# A helical minibinder for a DUF3990 domain-containing protein

The target is a DUF3990 domain-containing protein.

Target sequence: MNVLAFHGTGLSNYENIVKTKSFSFKRRDDHWLGNGVYFFVDDFERAKRWAEGNRPDKNTAPVVIETKFEFKQGELLDLDKSDGLKKLNDFARNFKTELQRKRVLINNTDEHKFHCKLLDAFVYRNKKYKAVCRTMNSSGNPVIGASGFVPLAKQLNIVEANIINICGLKLHSV

Starting binder sequence: QSSAEKFLQTMKELMDILYKQFEENMKEILKYEDGEEEAEELVEEFVEFMLDLAREAEEFARSQ

Backbone model:
């Protein structure tokens, strides 16, 4: 399975990636698709807009990194597909059932972090997975467009950063 | 860091979330008459659950 992916960032961050031969990321408790390196699938313009508004190195020019991934069967956890989502849900249900029996309830304040950690745990327990993908709203507060459609963006989290071909990255000036 | 090590660390972080939520629940229970007795029972059950969870996570990580 071949995936064309785009990562919005700044020029200095790109130069550091090439120099160190490593994508850095900050480990966080609130990434919906777990911890790793995030890309937009097939959507250069979405990566460009992210680079323009949200790049970590605001003091240098926005850029978009293009790369391709080839996943063997079972290496991509696709949460847009019912069988992929079912595997994650089965893991979470087994865990949550025990919590309910022990009267341990998660309130809304920590629910998002809890779900993010469950996904991380599932992926790390099943080490064949190299990436997780899902179509997400393109903003935290989605607005229905003039056409009646909500803007969406397919996101890809590369959990195993070593599969990123640093020498094969293609840089686009924005 | 291996996948097994990442799993164990992630499970420890999950347990942190559970512990914080349990502490909040205990604070609410302790506001009521007889809350201390109820809280003692719940603490015992929670500690047992957390120890079992930690053991299961460590056994899985070690088997990898």
């Amino acid at each position: 399975m071949n995936v064309l992916a785009f990562h919005g960032t700044g020029l200095s961050n790109y130069e550091n990636i090439v120099k160190t031969k490593s994508f850095s990321f900050k480990r966080r408790d609130d990434h919906w698709l777990g911890n790793g390196v995030y890309f937009f699938v097939d959507d250069f313009e979405r990566a460009k807009r992210w680079a323009e508004g949200n790049r970590p190195d605001k003091n240098t020019a926005p850029v978009v990194i293009e790369t391709k991934f080839e996943f063997k069967q079972g290496e991509l956890l696709d949460l847009d597909k019912s069988d992929g989502l079912k595997k994650l849900n089965d893991f979470a249900r087994n865990f949550k059932t025990e919590l309910q029996r022990k009267r341990v309830l998660i309130n809304n304040t920590d629910e998002h972090k809890f779900h993010c950690k469950l996904l991380d745990a599932f992926v790390y327990r099943n080490k064949k997975y190299k990436a997780v993908c899902r179509t997400m709203n393109s903003s935290g507060n989605p607005v229905i467009g003039a056409s009646g459609f909500v803007p969406l963006a397919k996101q890809l989290n590369i959990v195993e950063a070593n599969i990123i071909n640093i020498c094969g990255l293609k840089l686009h000036s924005v | 860091q291996s996948s097994a090590e990442k799993f164990l660390q992630t499970m420890k972080e999950l347990m942190d979330i559970l512990y914080k939520q349990f502490e909040e629940n205990m604070k609410e229970i302790l506001k009521y008459e007889d809350g201390e007795e109820e809280a003692e029972e719940l603490v015992e059950e929670f500690v047992e659950f957390m120890l079992d969870l930690a053991r299961e996570a460590e056994e899985f990580a070690r088997s990898q």

All structures and binding outcomes described here are computed predictions, not measurements.

## Step 1. F to E at position 46

Per the model, changing the binder's F to E at position 46 probably lowers affinity for the target. In the starting design, F46 sits on the second helix and rests against target V104. The variant cannot be placed reliably on the target, so its contacts are unknown, but a carboxylate is presumably a poor partner for a nonpolar valine. The starting design remains the parent, the best design so far, on which the next substitution is made.

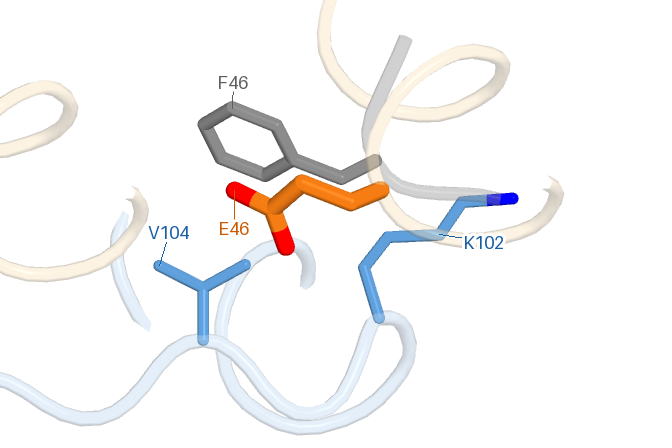
F to E at position 46, overlaid on the parent's pose, with the old side chain gray, the new one orange and target K102 and V104 blue. In every panel, a dashed line is a polar contact in that particular model; the description keeps to bonds found in a majority of the models.

## Step 2. L to T at position 42

The variant with L to T at position 42 is predicted to bind worse. Binder L42, a helical turn from F46, lies against target R103, and no dependable binding mode emerges once it is replaced. Threonine is shorter and less suited to a helix, so it may fail to reach the arginine. The parent keeps L42.

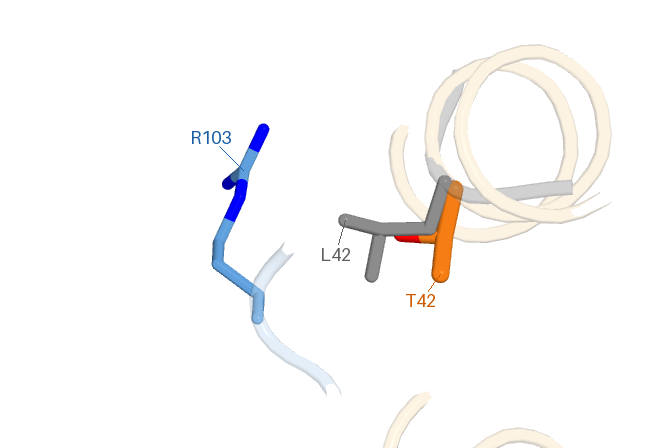
L to T at position 42, overlaid on the parent's pose beside target R103.

## Step 3. Q to N at position 21

When binding is modelled for Q to N at position 21, the substitution helps. On the binder's first helix, Q21 lies along target loop residues L105, I106 and N107, hydrogen bonding to the backbone and side chain of N107. N21 retains those bonds and packs only against I106, but adds a hydrogen bond to target D110. The shorter amide appears to fit this polar site more closely. The variant becomes the parent.

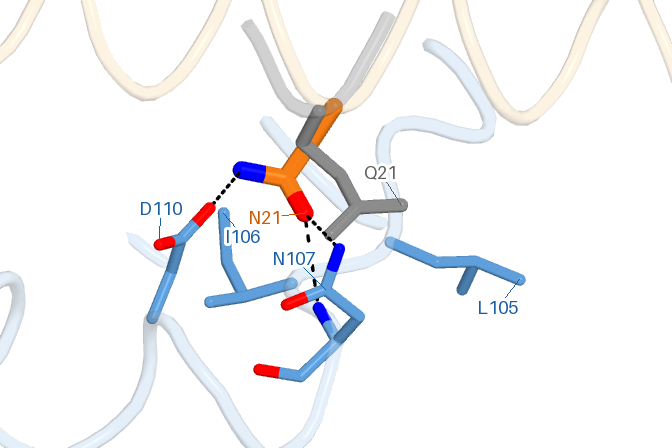
Q to N at position 21, with target L105, I106, N107 and D110.

## Step 4. L to I at position 18 and N to Q at position 25

With L to I at position 18 and N to Q at position 25, the predicted association seems to improve. Both lie on the first helix. In the parent, L18 touches target F95 and L99, and I18 extends this hydrophobic contact to F114.

Binder N25 only grazes the target loop from R103 to L105. The longer Q25 hydrogen bonds to the backbone of R103 and L105 and lies against V104 and L105. Either substitution could account for the gain, and both are carried forward.

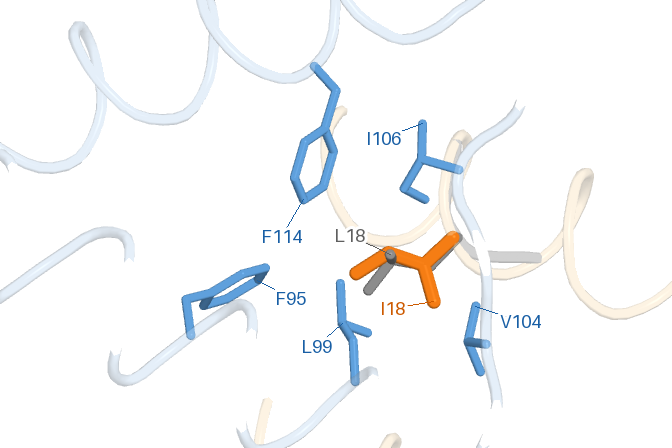
L to I at position 18, with target F95, L99, V104, I106 and F114.

## Step 5. F to L at position 46

The modelled complex bearing F to L at position 46 is likely far looser than the parent's. Where the binder's phenyl ring sits against target V104, leucine scarcely reaches it. Elsewhere, binder I18 loses target F95, while binder I17 gains target I106 and K117 and binder E45 gains target K102. Since glutamate and leucine both fare poorly, the position seems to need the ring's size and shape as well as its hydrophobicity. F46 stays.

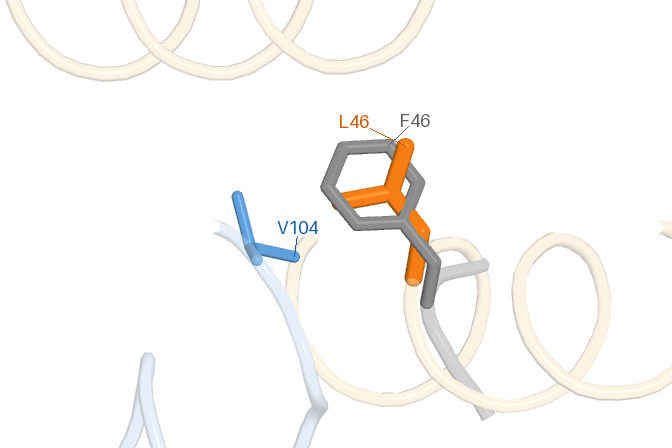
F to L at position 46, with target V104.

## Step 6. F to W at position 49

Changing F to W at position 49 is expected to leave the binder holding the target more tightly. From the second helix, either ring meets target E98, L99 and K102. The broader indole may cover more of the leucine and of the aliphatic stems of the charged residues. Meanwhile, binder F22 gains contact with target V104 and binder E45 with target K102, though binder I18 loses target F95. W49 joins the parent.

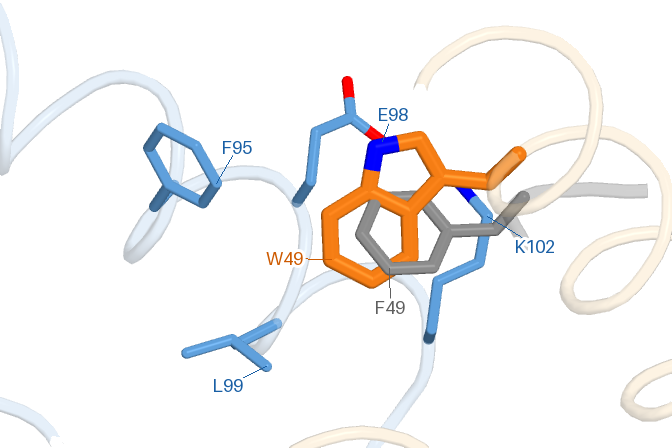
F to W at position 49, with target F95, E98, L99 and K102.

## Step 7. E to I at position 45

According to the model, E to I at position 45 probably reduces affinity. Both side chains lean on target K102 from the second helix. Binder Q25 gains a hydrogen bond to the backbone of target R103, while binder F22 parts from target V104. These shifts do not clearly explain the decline, although a negative charge may be useful near the target's basic K102 and R103. E45 is retained.

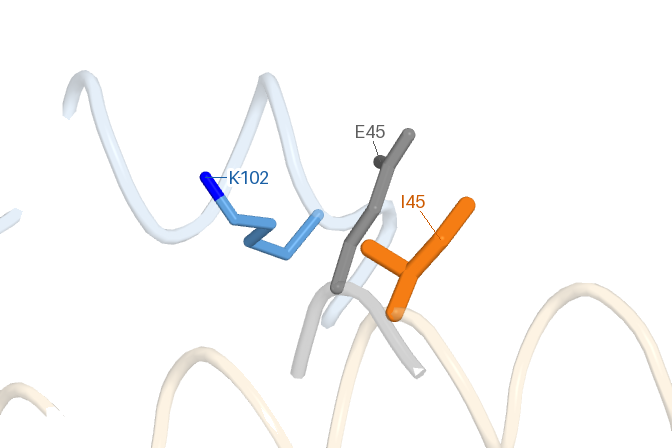
E to I at position 45, with target K102.

## Step 8. F to D at position 7

For the variant with F to D at position 7, computed binding is far worse. Near the start of the first helix, binder F7 nestles against target A121, Y124 and R125. The model finds no trustworthy arrangement for the variant. A small, charged aspartate probably cannot replace the broad nonpolar face that the ring offers this patch. The parent is unchanged.

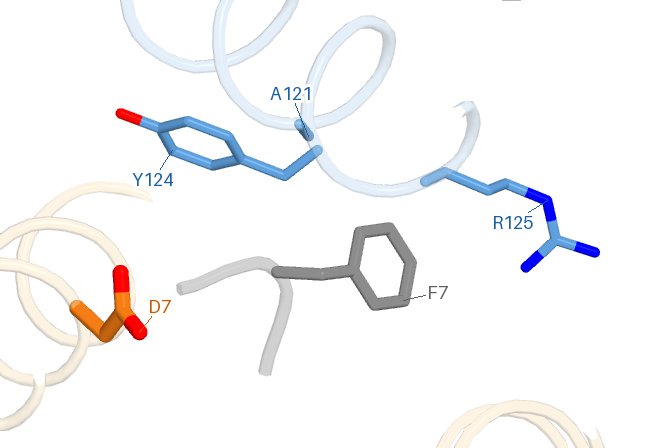
F to D at position 7, overlaid on the parent's pose with target A121, Y124 and R125.

## Step 9. K to S at position 6 and I to L at position 18

Evaluated together, K to S at position 6 and I to L at position 18 greatly hurt predicted binding. In the parent, K6 lies against target Y124, and I18 against target L99 and F114. The variant's placement is uncertain. Serine may be too short to cover the tyrosine, and the return to leucine may alter the hydrophobic fit, but the effects cannot be separated. Neither substitution is kept.

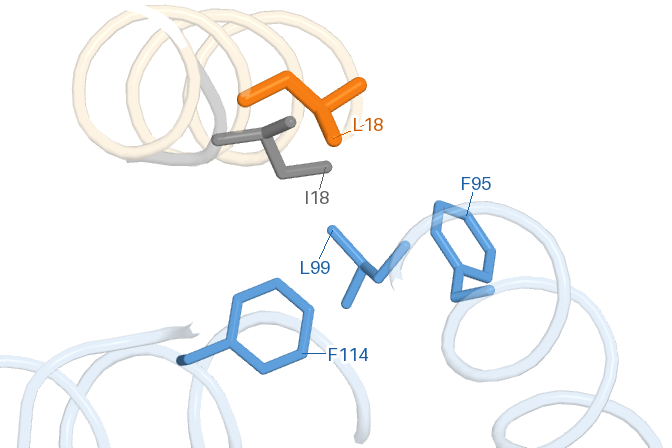
I to L at position 18, overlaid on the parent's pose with target F95, L99 and F114.

## Step 10. F to D at position 22 and E to L at position 24

With F to D at position 22 and E to L at position 24, the modelled association seems to deteriorate sharply. On the parent's first helix, F22 contacts target V104 and E24 hydrogen bonds to target N107. No reliable complex is obtained for the variant. One substitution puts a charge where a ring meets valine, and the other removes a hydrogen bond acceptor, so either could be responsible. Both are dropped.

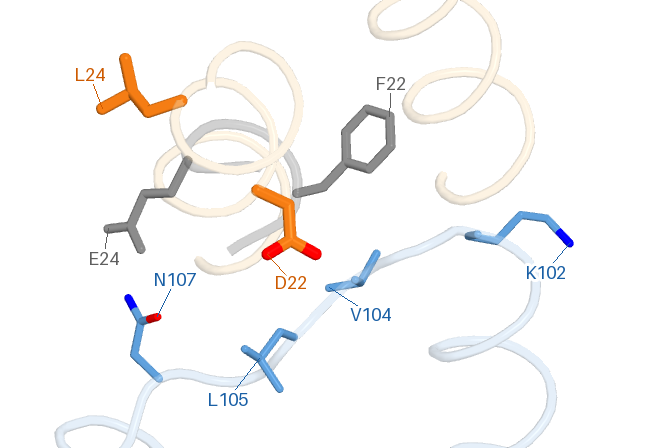
F to D at position 22 and E to L at position 24, overlaid on the parent's pose with target K102, V104, L105 and N107.

## Step 11. I to Y at position 17

The complex with I to Y at position 17 is predicted to be much looser than the parent's. Midway along the first helix, binder I17 fits against target D110, K113 and F114. Tyrosine adds a hydrogen bond to the D110 backbone but gives up K113.

Binder K20 also loses its salt bridge to target D110, and binder N21 its bond to the side chain of target N107. The bulky ring plausibly disturbs its neighbours, at a cost that outweighs both the new bond and the easing of a like-charge approach between binder E13 and target D29. I17 stays.

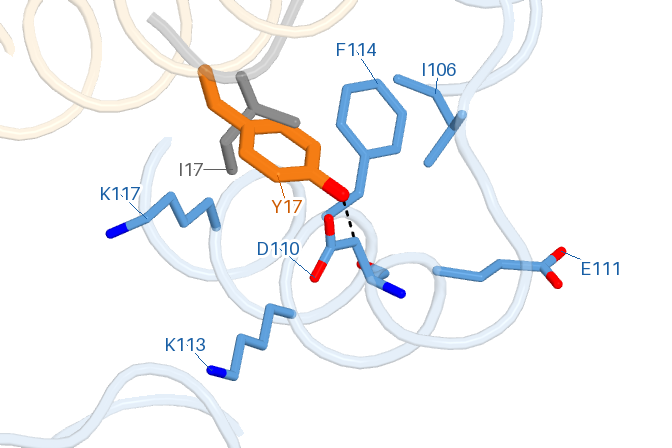
I to Y at position 17, with target I106, D110, E111, K113, F114 and K117.

## Step 12. Substitutions at positions 6, 14, 42 and 60

Together, K to L at position 6, L to I at position 14, L to R at position 42 and F to W at position 60 probably leave the binder more tightly bound in the model. Binder L6 keeps the contact with target Y124, as W60 does with target R125. Binder I14 retains target F114, K117 and L118 and also reaches F95.

Binder R42 still lies against target R103 and now hydrogen bonds to the backbone of K102 and R103, which may compensate for bringing positive charges together. Elsewhere, binder S3 gains contact with target K127, and binder Q25 with target V104 and the R103 backbone. Salt bridges from binder E13 to target R27 and from binder E38 to target R103 are lost. No single substitution can be credited, and all four pass into the parent.

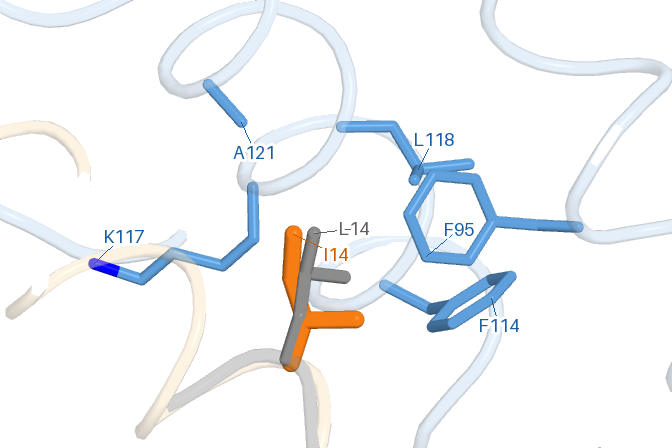
L to I at position 14, with target F95, F114, K117, L118 and A121.

## Step 13. L to Y at position 53

Per the model, L to Y at position 53 probably causes a large drop in affinity. Both residues touch target F95 from the second helix, but the variant loses hydrogen bonds from binder S3 and R42 to the target backbone at Y124 and K102, respectively. These sites lie far apart, suggesting that the larger side chain shifts how the whole binder sits. The parent keeps L53.

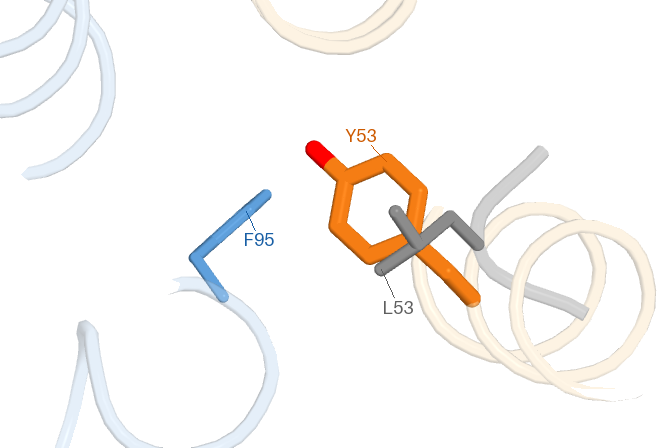
L to Y at position 53, with target F95.

## Step 14. N to H at position 21 and E to P at position 36

The variant with N to H at position 21 and E to P at position 36 is predicted to bind far worse. Its docking is unresolved. In the parent, N21 touches target I106 and hydrogen bonds to D110 and the N107 backbone, a geometry that histidine may not reproduce. Binder E36 makes no lasting contact with the target, but proline could distort the second helix there. The cause remains ambiguous, and neither substitution is kept.

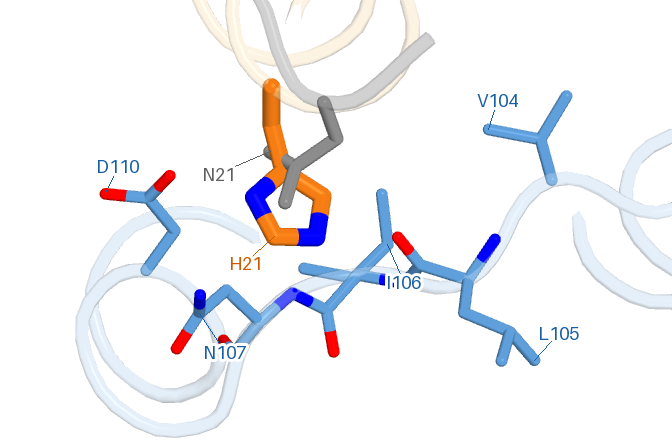
N to H at position 21, overlaid on the parent's pose with target V104 to N107 and D110.

## Step 15. I to W at position 17 and Q to Y at position 64

Modelled as a pair, I to W at position 17 and Q to Y at position 64 severely hurt binding. The parent's I17 sits among target I106, D110, K113 and F114, while its terminal Q64 touches and hydrogen bonds to target K127. The variant has no well-defined pose. Crowding by tryptophan would agree with the result for tyrosine at position 17, though losing Q64 may contribute. The parent stands.

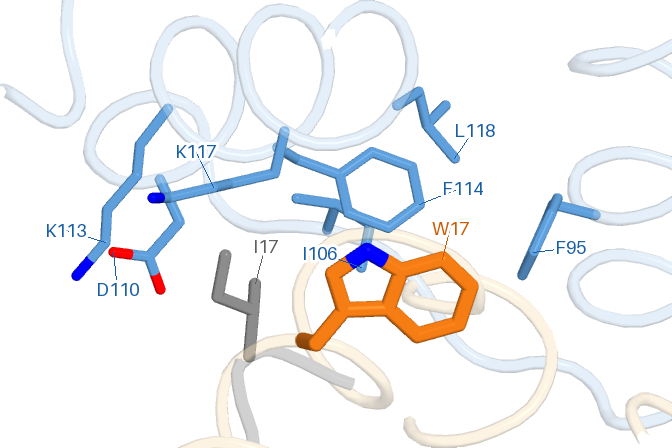
I to W at position 17, overlaid on the parent's pose with target residues including I106, D110, K113 and F114.

## Step 16. T to F at position 10

With T to F at position 10, the computed association seems to weaken greatly. Binder T10, on the first helix, is surrounded by target K117, D120, A121 and Y124. The model cannot seat the variant with confidence, possibly because a space that suits threonine has no room for a phenyl ring. T10 is retained.

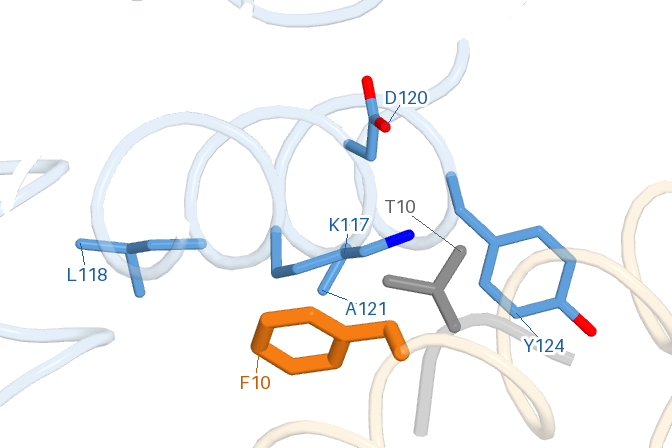
T to F at position 10, with target K117, L118, D120, A121 and Y124.

## Step 17. R to Y at position 42

The predicted complex bearing R to Y at position 42 is likely far looser than the parent's. Binder R42 lies along target R103 and bonds to the backbone of K102 and R103, whereas the variant yields no convincing interface. Tyrosine removes the like-charge pairing, but its rigid ring probably cannot follow the target loop or donate the same bonds. R42 stays.

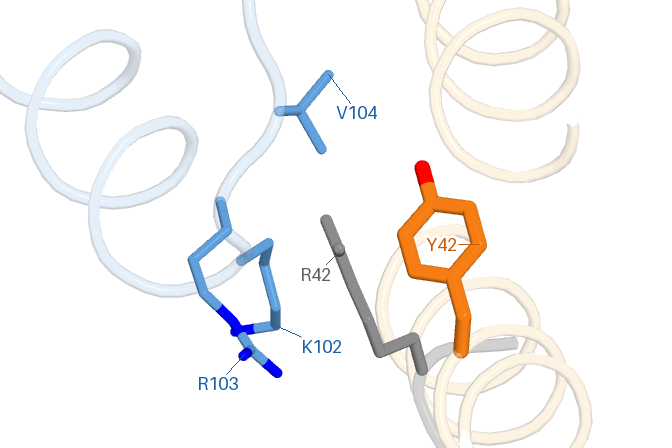
R to Y at position 42, overlaid on the parent's pose with target K102, R103 and V104.

## The final design and what the target favors

The best design overall is the parent formed in step 12, which also carries the substitutions from steps 3, 4 and 6. It is predicted to bind far better than the starting design, and its interface is modelled with confidence.

Final binder sequence: QSSAELFLQTMKEIMDIIYKNFEEQMKEILKYEDGEEEAEERVEEFVEWMLDLAREAEEWARSQ

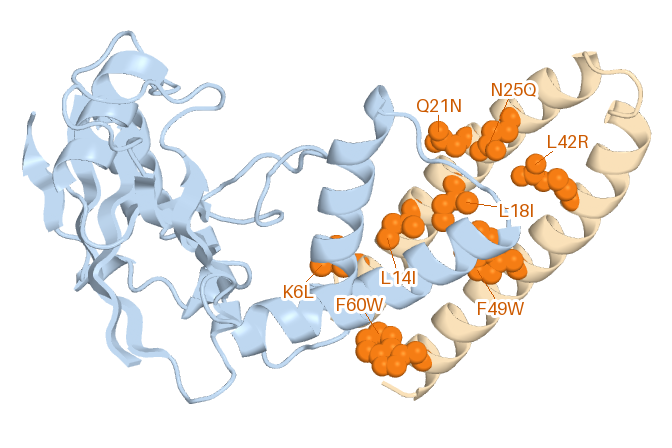
The whole final complex, with the target pale blue, the binder pale orange and side chains that differ from the start as orange spheres.

The predictions favor an aliphatic centre, with binder M11, I14, I17, I18 and L53 covering the target surface around F95, L99, F114 and L118, and a small residue such as threonine at position 10. Aromatic rings suit the surrounding sites: binder F7 and W60 near target R125, binder F22 and F46 on target V104, and binder W49 across target E98, L99 and K102.

Along the target stretch from K102 to D110, the predictions favor hydrogen bonding side chains of suitable length, with many of their bonds going to the backbone. The binder supplies asparagine at 21, glutamine at 25 and arginine at 42, and glutamate is preferred to isoleucine at 45. Of the retained substitutions, only N21 and W49 show their benefit in isolation.

The predictions disfavor aromatic bulk at binder positions 10, 17, 42 and 53, acidic replacements for the rings at 7 and 46, and shortening to threonine at 42 or leucine at 46.